Designing a minibinder for a Moraxella DUF2059 protein

The starting design is a 63-residue minibinder that lays two helices against a largely helical site on a DUF2059 domain-containing protein from Moraxella.

Target sequence: MKLMKKSLTAMLLGISLTFTMNATAQVPSDESLIKFMQLSEMDKAFDLGMKGSLDAQRQVFEAQIAQKEGVTPEQAKQVGMVFEKYVNQVTGQVITPQSRQKINQIFIDVAKKYYTQEEIDAYNEFLSTPIGKSVVQKTNIMTPEYMDELQKLVVQMLIDNPNLDNEKMQQDIEKEIERIFAE

Starting design: SVFYLNLGYRIVLIALKTLKSIVEDSKKKTKSKKTKKYLKDIIEVLDNLIRNMKIKIKITAML

Computed backbone of the complex, before any changes:
């Protein structure tokens, strides 16, 4: 009788169960998920979406206000500064150190339902390498530019295909909703 | 990641809608026709910004 053979049998059964039942694999630790969020620069991606787009929105706002009748370029710039002040005030009321912590905790709680410790460890191992860090940095640079180019494409598609907002489709959908919720 | 980028966009959308609501209330209360005209122009531009931000949110939600 050897304890080593029982350990090998349990190890092989564990491997087989991992292949068939993702939910039975080890749940990632809070520490490993926090490390993943840091290595993935998730807070930076959030800041790019919020602060980066606010800066772009202010520039567009100023340009469009300047096109309005009776508005001088100097008046448009002054209104743009007011816009920036109050938009920053609203975002600062919603996004606080406390609400950012809650946002990050939601990611942790949800990630535990889908990822295994082994998968998160593999991510963290790769993301800790020079190549992994380069990929994350390039993703943060590339993704906003890709989104801006995609937005141009989508806007052009809507201009070229006005029937995509087809009133008949809206009416058909409404009729189906009425049918489903009738007795 | 893309979903945190999307979340950042959603916060901006909330801020734009809130500002629009404030400007609409100011437009209702002002008695100056000149001020009312400028507030209407601001609301029209905010509507454009809101529409464009909604497109960005939809695109990032699809990725």
């Amino acid at each position: 009788m050897k304890l080593m053979k029982k350990s090998l049998t349990a190890m092989l059964l564990g491997i087989s169960l991992t292949f068939t039942m993702n939910a039975t694999a080890q749940v990632p630790s809070d520490e490993s998920l926090i490390k993943f969020m840091q290595l993935s620069e998730m807070d930076k991606a959030f800041d790019l979406g919020m602060k980066g787009s606010l800066d772009a929105q202010r520039q567009v706002f100023e340009a469009q206000i300047a096109q309005k009748e009776g508005v001088t370029p100097e008046q448009a710039k002054q209104v743009g500064m007011v816009f920036e002040k109050y938009v920053n005030q609203v975002t600062g009321q919603v996004i606080t150190p406390q609400s950012r912590q809650k946002i990050n905790q939601i990611f942790i709680d949800v990630a535990k339902k889908y990822y295994t410790q082994e998968e998160i460890d593999a991510y963290n191992e790769f993301l800790s390498t020079p190549i992994g860090k380069s990929v994350v940095q390039k993703t943060n640079i590339m993704t906003p530019e890709y989104m801006d180019e995609l937005q141009k494409l989508v806007v052009q598609m809507l201009i070229d295909n006005p029937n995509l907002d087809n009133e008949k489709m809206q009416q058909d959908i409404e009729k189906e909703i009425e049918r489903i919720f009738a007795e | 990641s893309v979903f945190y980028l999307n979340l950042g966009y959603r916060i901006v959308l909330i801020a734009l809608k809130t500002l629009k609501s404030i400007v609409e209330d100011s437009k209702k209360k002002t008695k100056s026709k000149k001020t009312k005209k400028y507030l209407k122009d601001i609301i029209e531009v905010l509507d454009n910004l809101i529409r464009n931000m909604k497109i960005k949110i939809k695109i990032t939600a699809m990725l």

The binder's first helix meets mostly nonpolar target residues, including Phe46, Met50, Phe83 and Val90. Its second runs past target Lys68, Gln64 and Phe61 toward Gln151 and Met147. All structures and outcomes here are computed predictions, plausible but untested. Each variant mutates the reference, meaning the best binder design so far.

1. What does Leu7→Phe/Met53→Ser do, where Leu7 touches target Phe46 and Ile103, and Met53 touches target Gln57? Result: The variant is a poorer predicted binder. Phe7 keeps both partners, but Ser53 hardly reaches Gln57, and binder Tyr4 loses its hydrogen bonds to target Ile103 and Asn104. Either loss could be responsible.

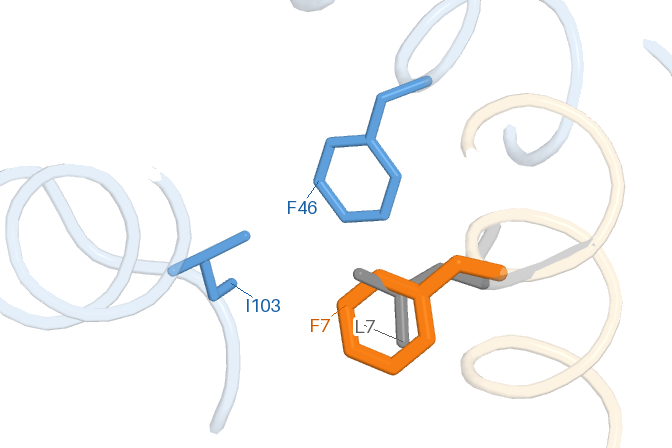
Leu7→Phe beside target Phe46 and Ile103, with the old side chain gray, the new one orange and target residues blue. Here and below, any dashes link polar atoms that lie close in one sampled model; the text goes by what most predictions agree on, which may be fewer bonds.

2. How does Lys37→Ile/Leu46→Tyr fare, given that Lys37 hydrogen-bonds to the backbone of target Glu69 and Leu46 meets target Phe61 and Phe83? Result: It is a poorer predicted binder. Ile37 cannot supply that bond. Tyr46 keeps both aromatic neighbors, though its hydroxyl may suit them badly.

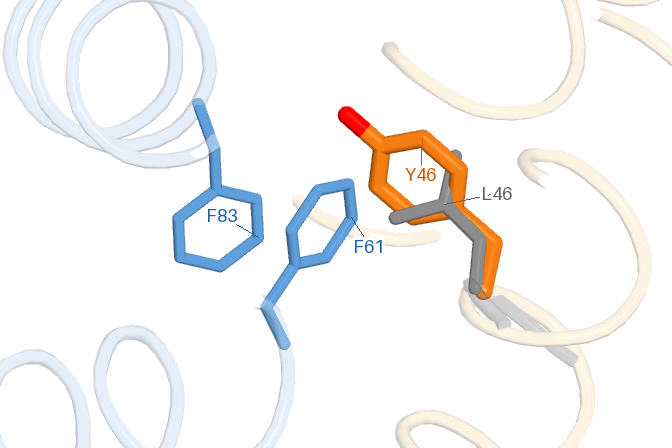
Leu46→Tyr with target Phe61 and Phe83.

3. Leu7 rests on target Phe46 and Ile103, and Asn48 hydrogen-bonds to target Gln64. What follows from Leu7→Asn/Asn48→Asp? Result: A poorer predicted binder emerges. Asp48 keeps the bond, but Asn7 loses Ile103, and binder Tyr4 again loses its hydrogen bonds. Leucine at position 7 may help seat this end of the helix.

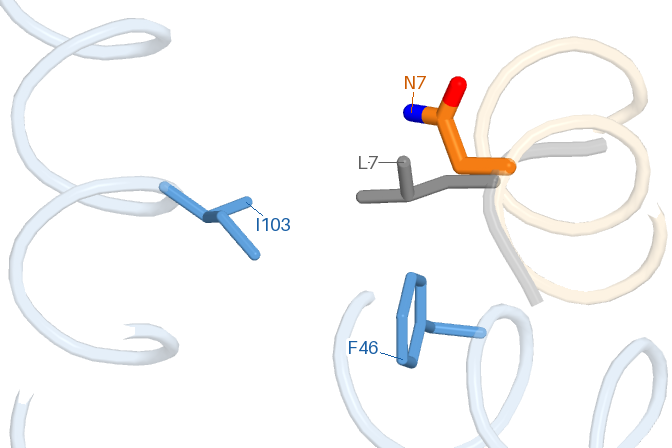
Leu7→Asn with target Phe46 and Ile103.

4. What about Leu5→Val/Ile42→Met, where Leu5 contacts target Leu48, Gly49 and Thr143, and Ile42 contacts target Phe61, Ile65 and Val79? Result: This is a poorer predicted binder. Val5 touches target Ala45 and Thr143, Met42 loses Ile65, and binder Tyr4's hydrogen bonds disappear. Both replacements are nonpolar, so shape probably matters.

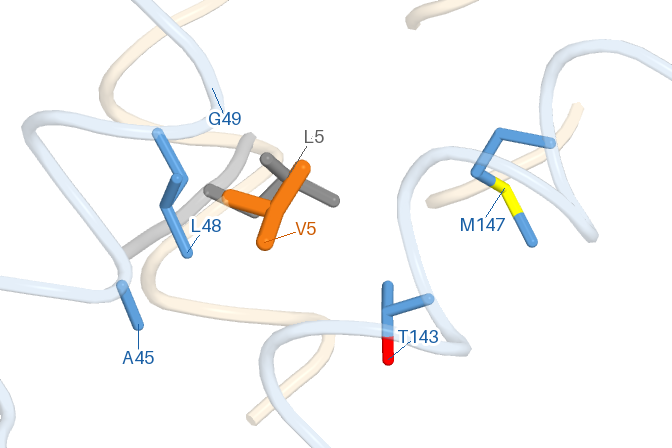
Leu5→Val among target Ala45, Leu48, Gly49, Thr143 and Met147.

5. Val45 sits against target Phe61, Gln64 and Ile65, and Leu49 against target Gln57, Val60, Phe61 and Phe83. What does Val45→Tyr/Leu49→His do? Result: The pair makes a far poorer predicted binder. It cannot be placed reliably on the target, so its contacts are unknown. Added bulk and polarity may disrupt the fit around Phe61.

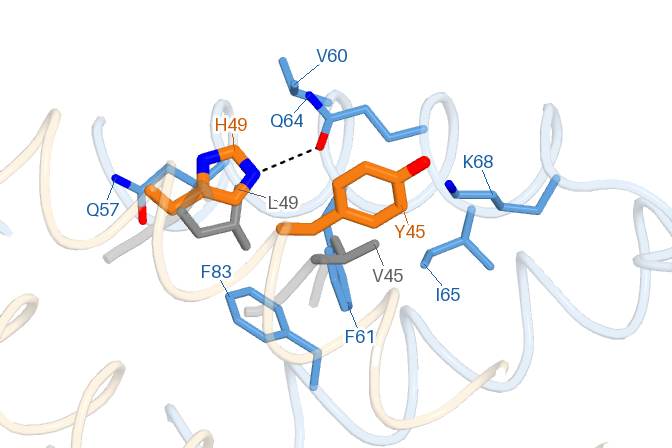
Val45→Tyr/Leu49→His with target Gln57, Val60, Phe61, Gln64, Ile65, Lys68 and Phe83.

6. How does Asp41→Ile/Val45→Leu compare, when Asp41 touches target Lys68 and Val45 touches target Phe61, Gln64 and Ile65? Result: It is a poorer predicted binder. Both positions keep their partners, but contacts with target Leu54, Glu69 and Val79 lapse elsewhere. Removing a negative charge beside Lys68, or crowding position 45, could explain this.

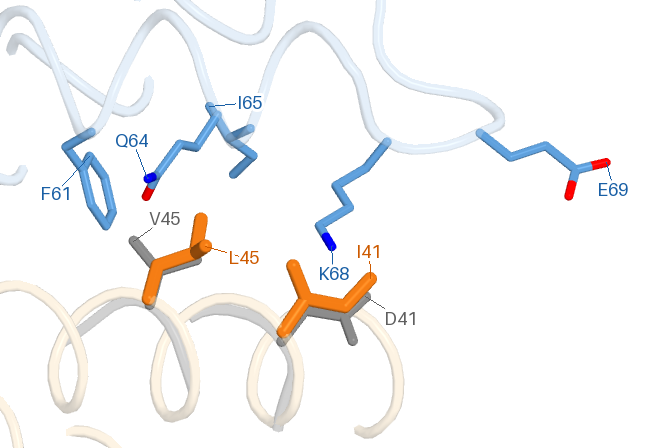
Asp41→Ile/Val45→Leu with target Phe61, Gln64, Ile65, Lys68 and Glu69.

7. What comes of Val45→Glu/Ile55→Leu, which changes the valine beside target Phe61, Gln64 and Ile65 and the isoleucine on target Gln151 and Val154? Result: The variant is a poorer predicted binder. Those contacts persist and Glu45 adds a salt bridge to target Lys68, but binder Asn48 loses its bond to Gln64. The bridge may not repay the cost of placing a charge among nonpolar neighbors.

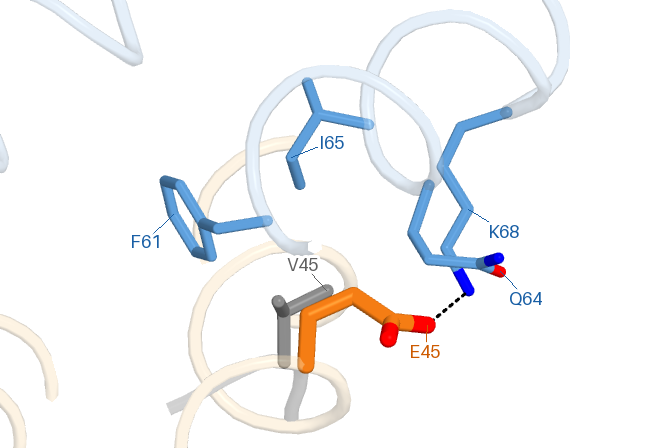
Val45→Glu with target Phe61, Gln64, Ile65 and Lys68.

8. Ser1 grazes target Met42 and Ala45, while Ile14 has no lasting target contact. What does Ser1→Asn/Ile14→Tyr do? Result: This is a better predicted binder and becomes the reference. Asn1 settles against Met42, Tyr14 reaches target Val90 and Val94, and binder Lys56 gains a hydrogen bond to target Gln151. The ring plausibly covers unused nonpolar surface, though neither mutation is tested alone.

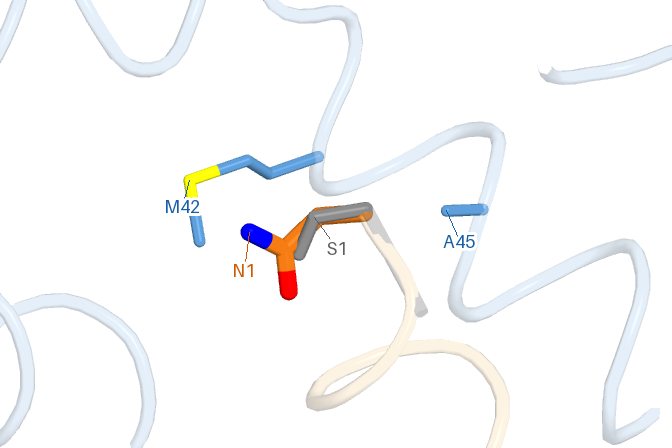
Ser1→Asn with target Met42 and Ala45.

9. How does Leu16→Ser/Ile42→Val fare, where Leu16 meets target Phe83 and Ile42 meets target Phe61? Result: It is a far poorer predicted binder. Ser16 only brushes target Phe83 and Val87, Val42 shifts to target Ile65, and the first helix loses contacts with target Leu54 and Val90. The smaller side chains probably leave the interface underfilled.

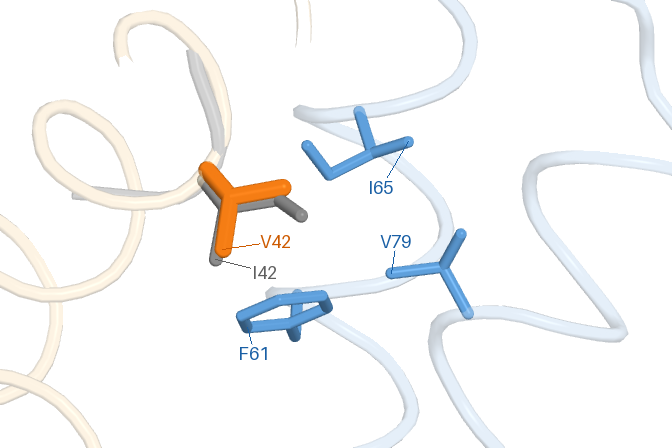
Ile42→Val with target Phe61, Ile65 and Val79.

10. Gly8 scarcely reaches target Phe46, Gly49 and Met50, while Ile59 contacts target Met147, Leu150, Gln151 and Val154. What follows from Gly8→Met/Ile59→Leu? Result: The variant is a better predicted binder, and both mutations join the reference. Met8 now lies against Phe46, Gly49 and Met50, while Leu59 keeps all its partners except Met147. Filling the space beside glycine may outweigh contacts lost at binder Asn1 and Tyr4, although Leu59 could also contribute.

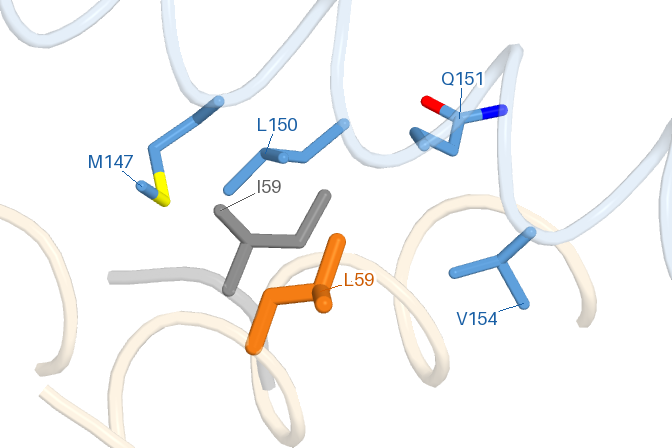
Ile59→Leu with target Met147, Leu150, Gln151 and Val154.

11. What about Ile55→Leu/Met62→Tyr, where Ile55 touches target Gln151 and Val154 and Met62 has no regular target partner? Result: It is about as good a predicted binder as the reference, which stays. Leu55 keeps only Val154, and Tyr62 remains unengaged, suggesting some tolerance at both positions.

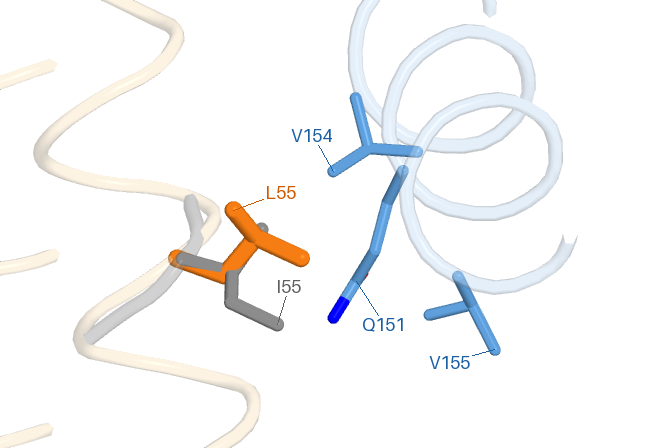
Ile55→Leu with target Gln151, Val154 and Val155.

12. Ala15 lies against target Val90, and Lys58 against target Gln170. What does Ala15→Ser/Lys58→Ile do? Result: Together they give a far poorer predicted binder. Ser15 keeps Val90 and adds a hydrogen bond to target Thr91, while Ile58 loses Gln170. Burying a hydroxyl may be costly, but the contacts hardly explain so large a drop.

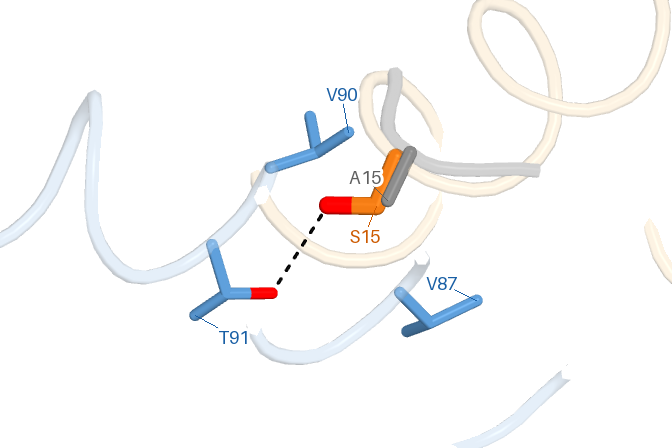
Ala15→Ser with target Val87, Val90 and Thr91.

13. How does Leu16→Phe/Met53→Ser compare, when Leu16 touches target Phe83 and Met53 touches target Gln57? Result: This is a poorer predicted binder. Phe16 reaches target Gln57, Phe83 and Val87, while Ser53 nearly loses Gln57. Both variants carrying Ser53 fall behind, which casts suspicion on it without clearing Phe16.

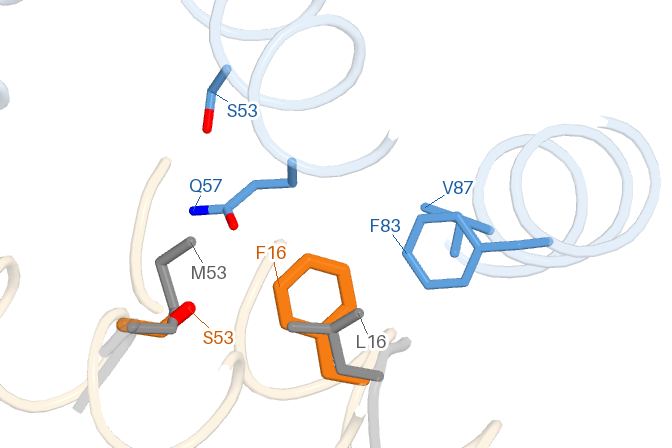
Leu16→Phe/Met53→Ser with target Ser53, Gln57, Phe83 and Val87.

14. What comes of Leu5→Pro/Leu16→Gly, whose leucines touch target Thr143 and Phe83 respectively? Result: It is a far poorer predicted binder. Pro5 only skims Thr143, and Gly16 holds no lasting contact. Proline and glycine both tend to destabilize helices, which probably compounds the lost packing.

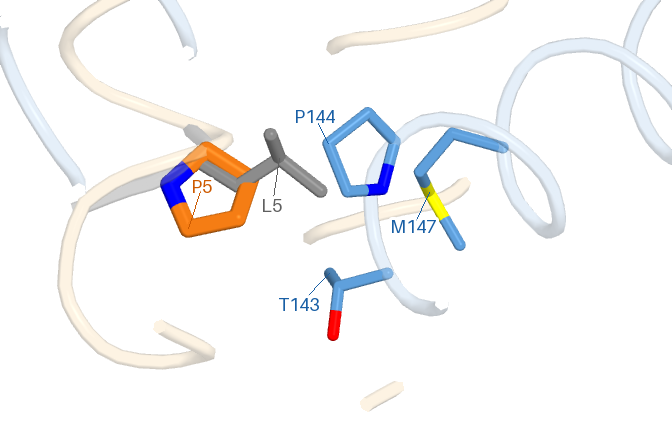
Leu5→Pro with target Thr143, Pro144 and Met147.

15. Leu49 contacts target Val60, Phe61 and Phe83, and Met53 contacts target Gln57. How does Leu49→Ile/Met53→Leu fare? Result: The outcome is a poorer predicted binder. Ile49 touches Gln57 and Phe61 but gives up Val60 and Phe83, and Leu53 hardly reaches Gln57. Branching and length seem to matter even among similar side chains.

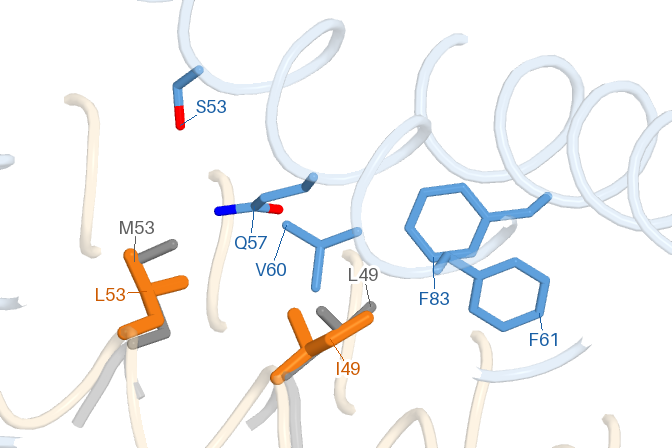
Leu49→Ile/Met53→Leu with target Ser53, Gln57, Val60, Phe61 and Phe83.

16. What does Met8→Leu/Asn52→His do, where Met8 meets target Phe46, Gly49 and Met50, and Asn52 meets target Gln151? Result: It is a comparable predicted binder, and the reference stays. Leu8 keeps the same partners, while His52 trades Gln151 for target Val155. Leucine appears to fill this space much as methionine does.

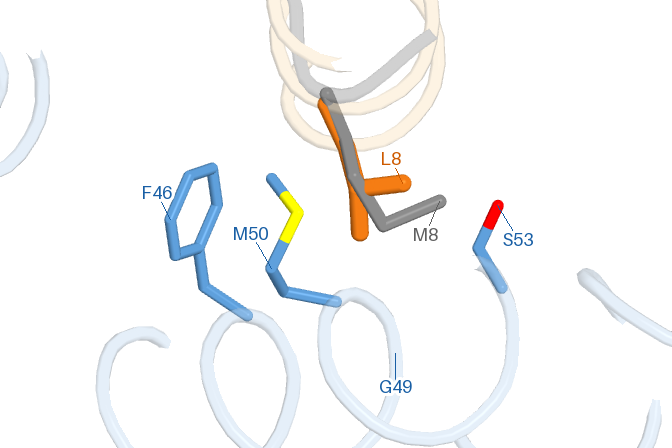
Met8→Leu with target Phe46, Gly49, Met50 and Ser53.

The best design is variant 10, carrying Ser1→Asn/Gly8→Met/Ile14→Tyr/Ile59→Leu. It is a far better predicted binder than the start, with a confidently modelled interface.

Final design: NVFYLNLMYRIVLYALKTLKSIVEDSKKKTKSKKTKKYLKDIIEVLDNLIRNMKIKIKLTAML

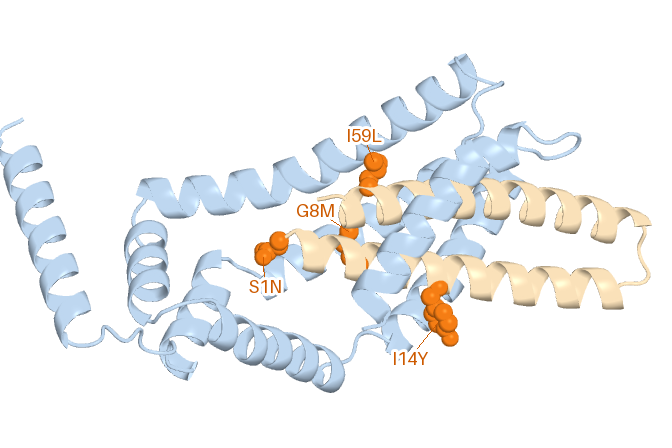
The final complex, with the target pale blue, the binder pale orange and side chains that differ from the start as orange spheres.

On the binder's first helix, the predictions favor broad nonpolar coverage: methionine or leucine at 8 against target Phe46 and Met50, tyrosine at 14 over target Val90 and Val94, alanine at 15, and leucines at 5, 7 and 16. They also favor keeping binder Tyr4 hydrogen-bonded to target Asn104.

On the second helix, they favor closely fitted Ile42, Val45, Leu46 and Leu49 around target Phe61, a long Met53 reaching target Gln57, and Leu59 near target Leu150. Binder Glu44 and Lys56 retain salt bridges to target Lys68 and Asp148 respectively.

Because mutations come in pairs, these individual preferences are inferences. The predictions argue against shrinking packed side chains, putting proline or glycine in place of helical leucines, and adding bulk or polarity around target Phe61. A new hydrogen bond or salt bridge does not by itself ensure a better predicted binder.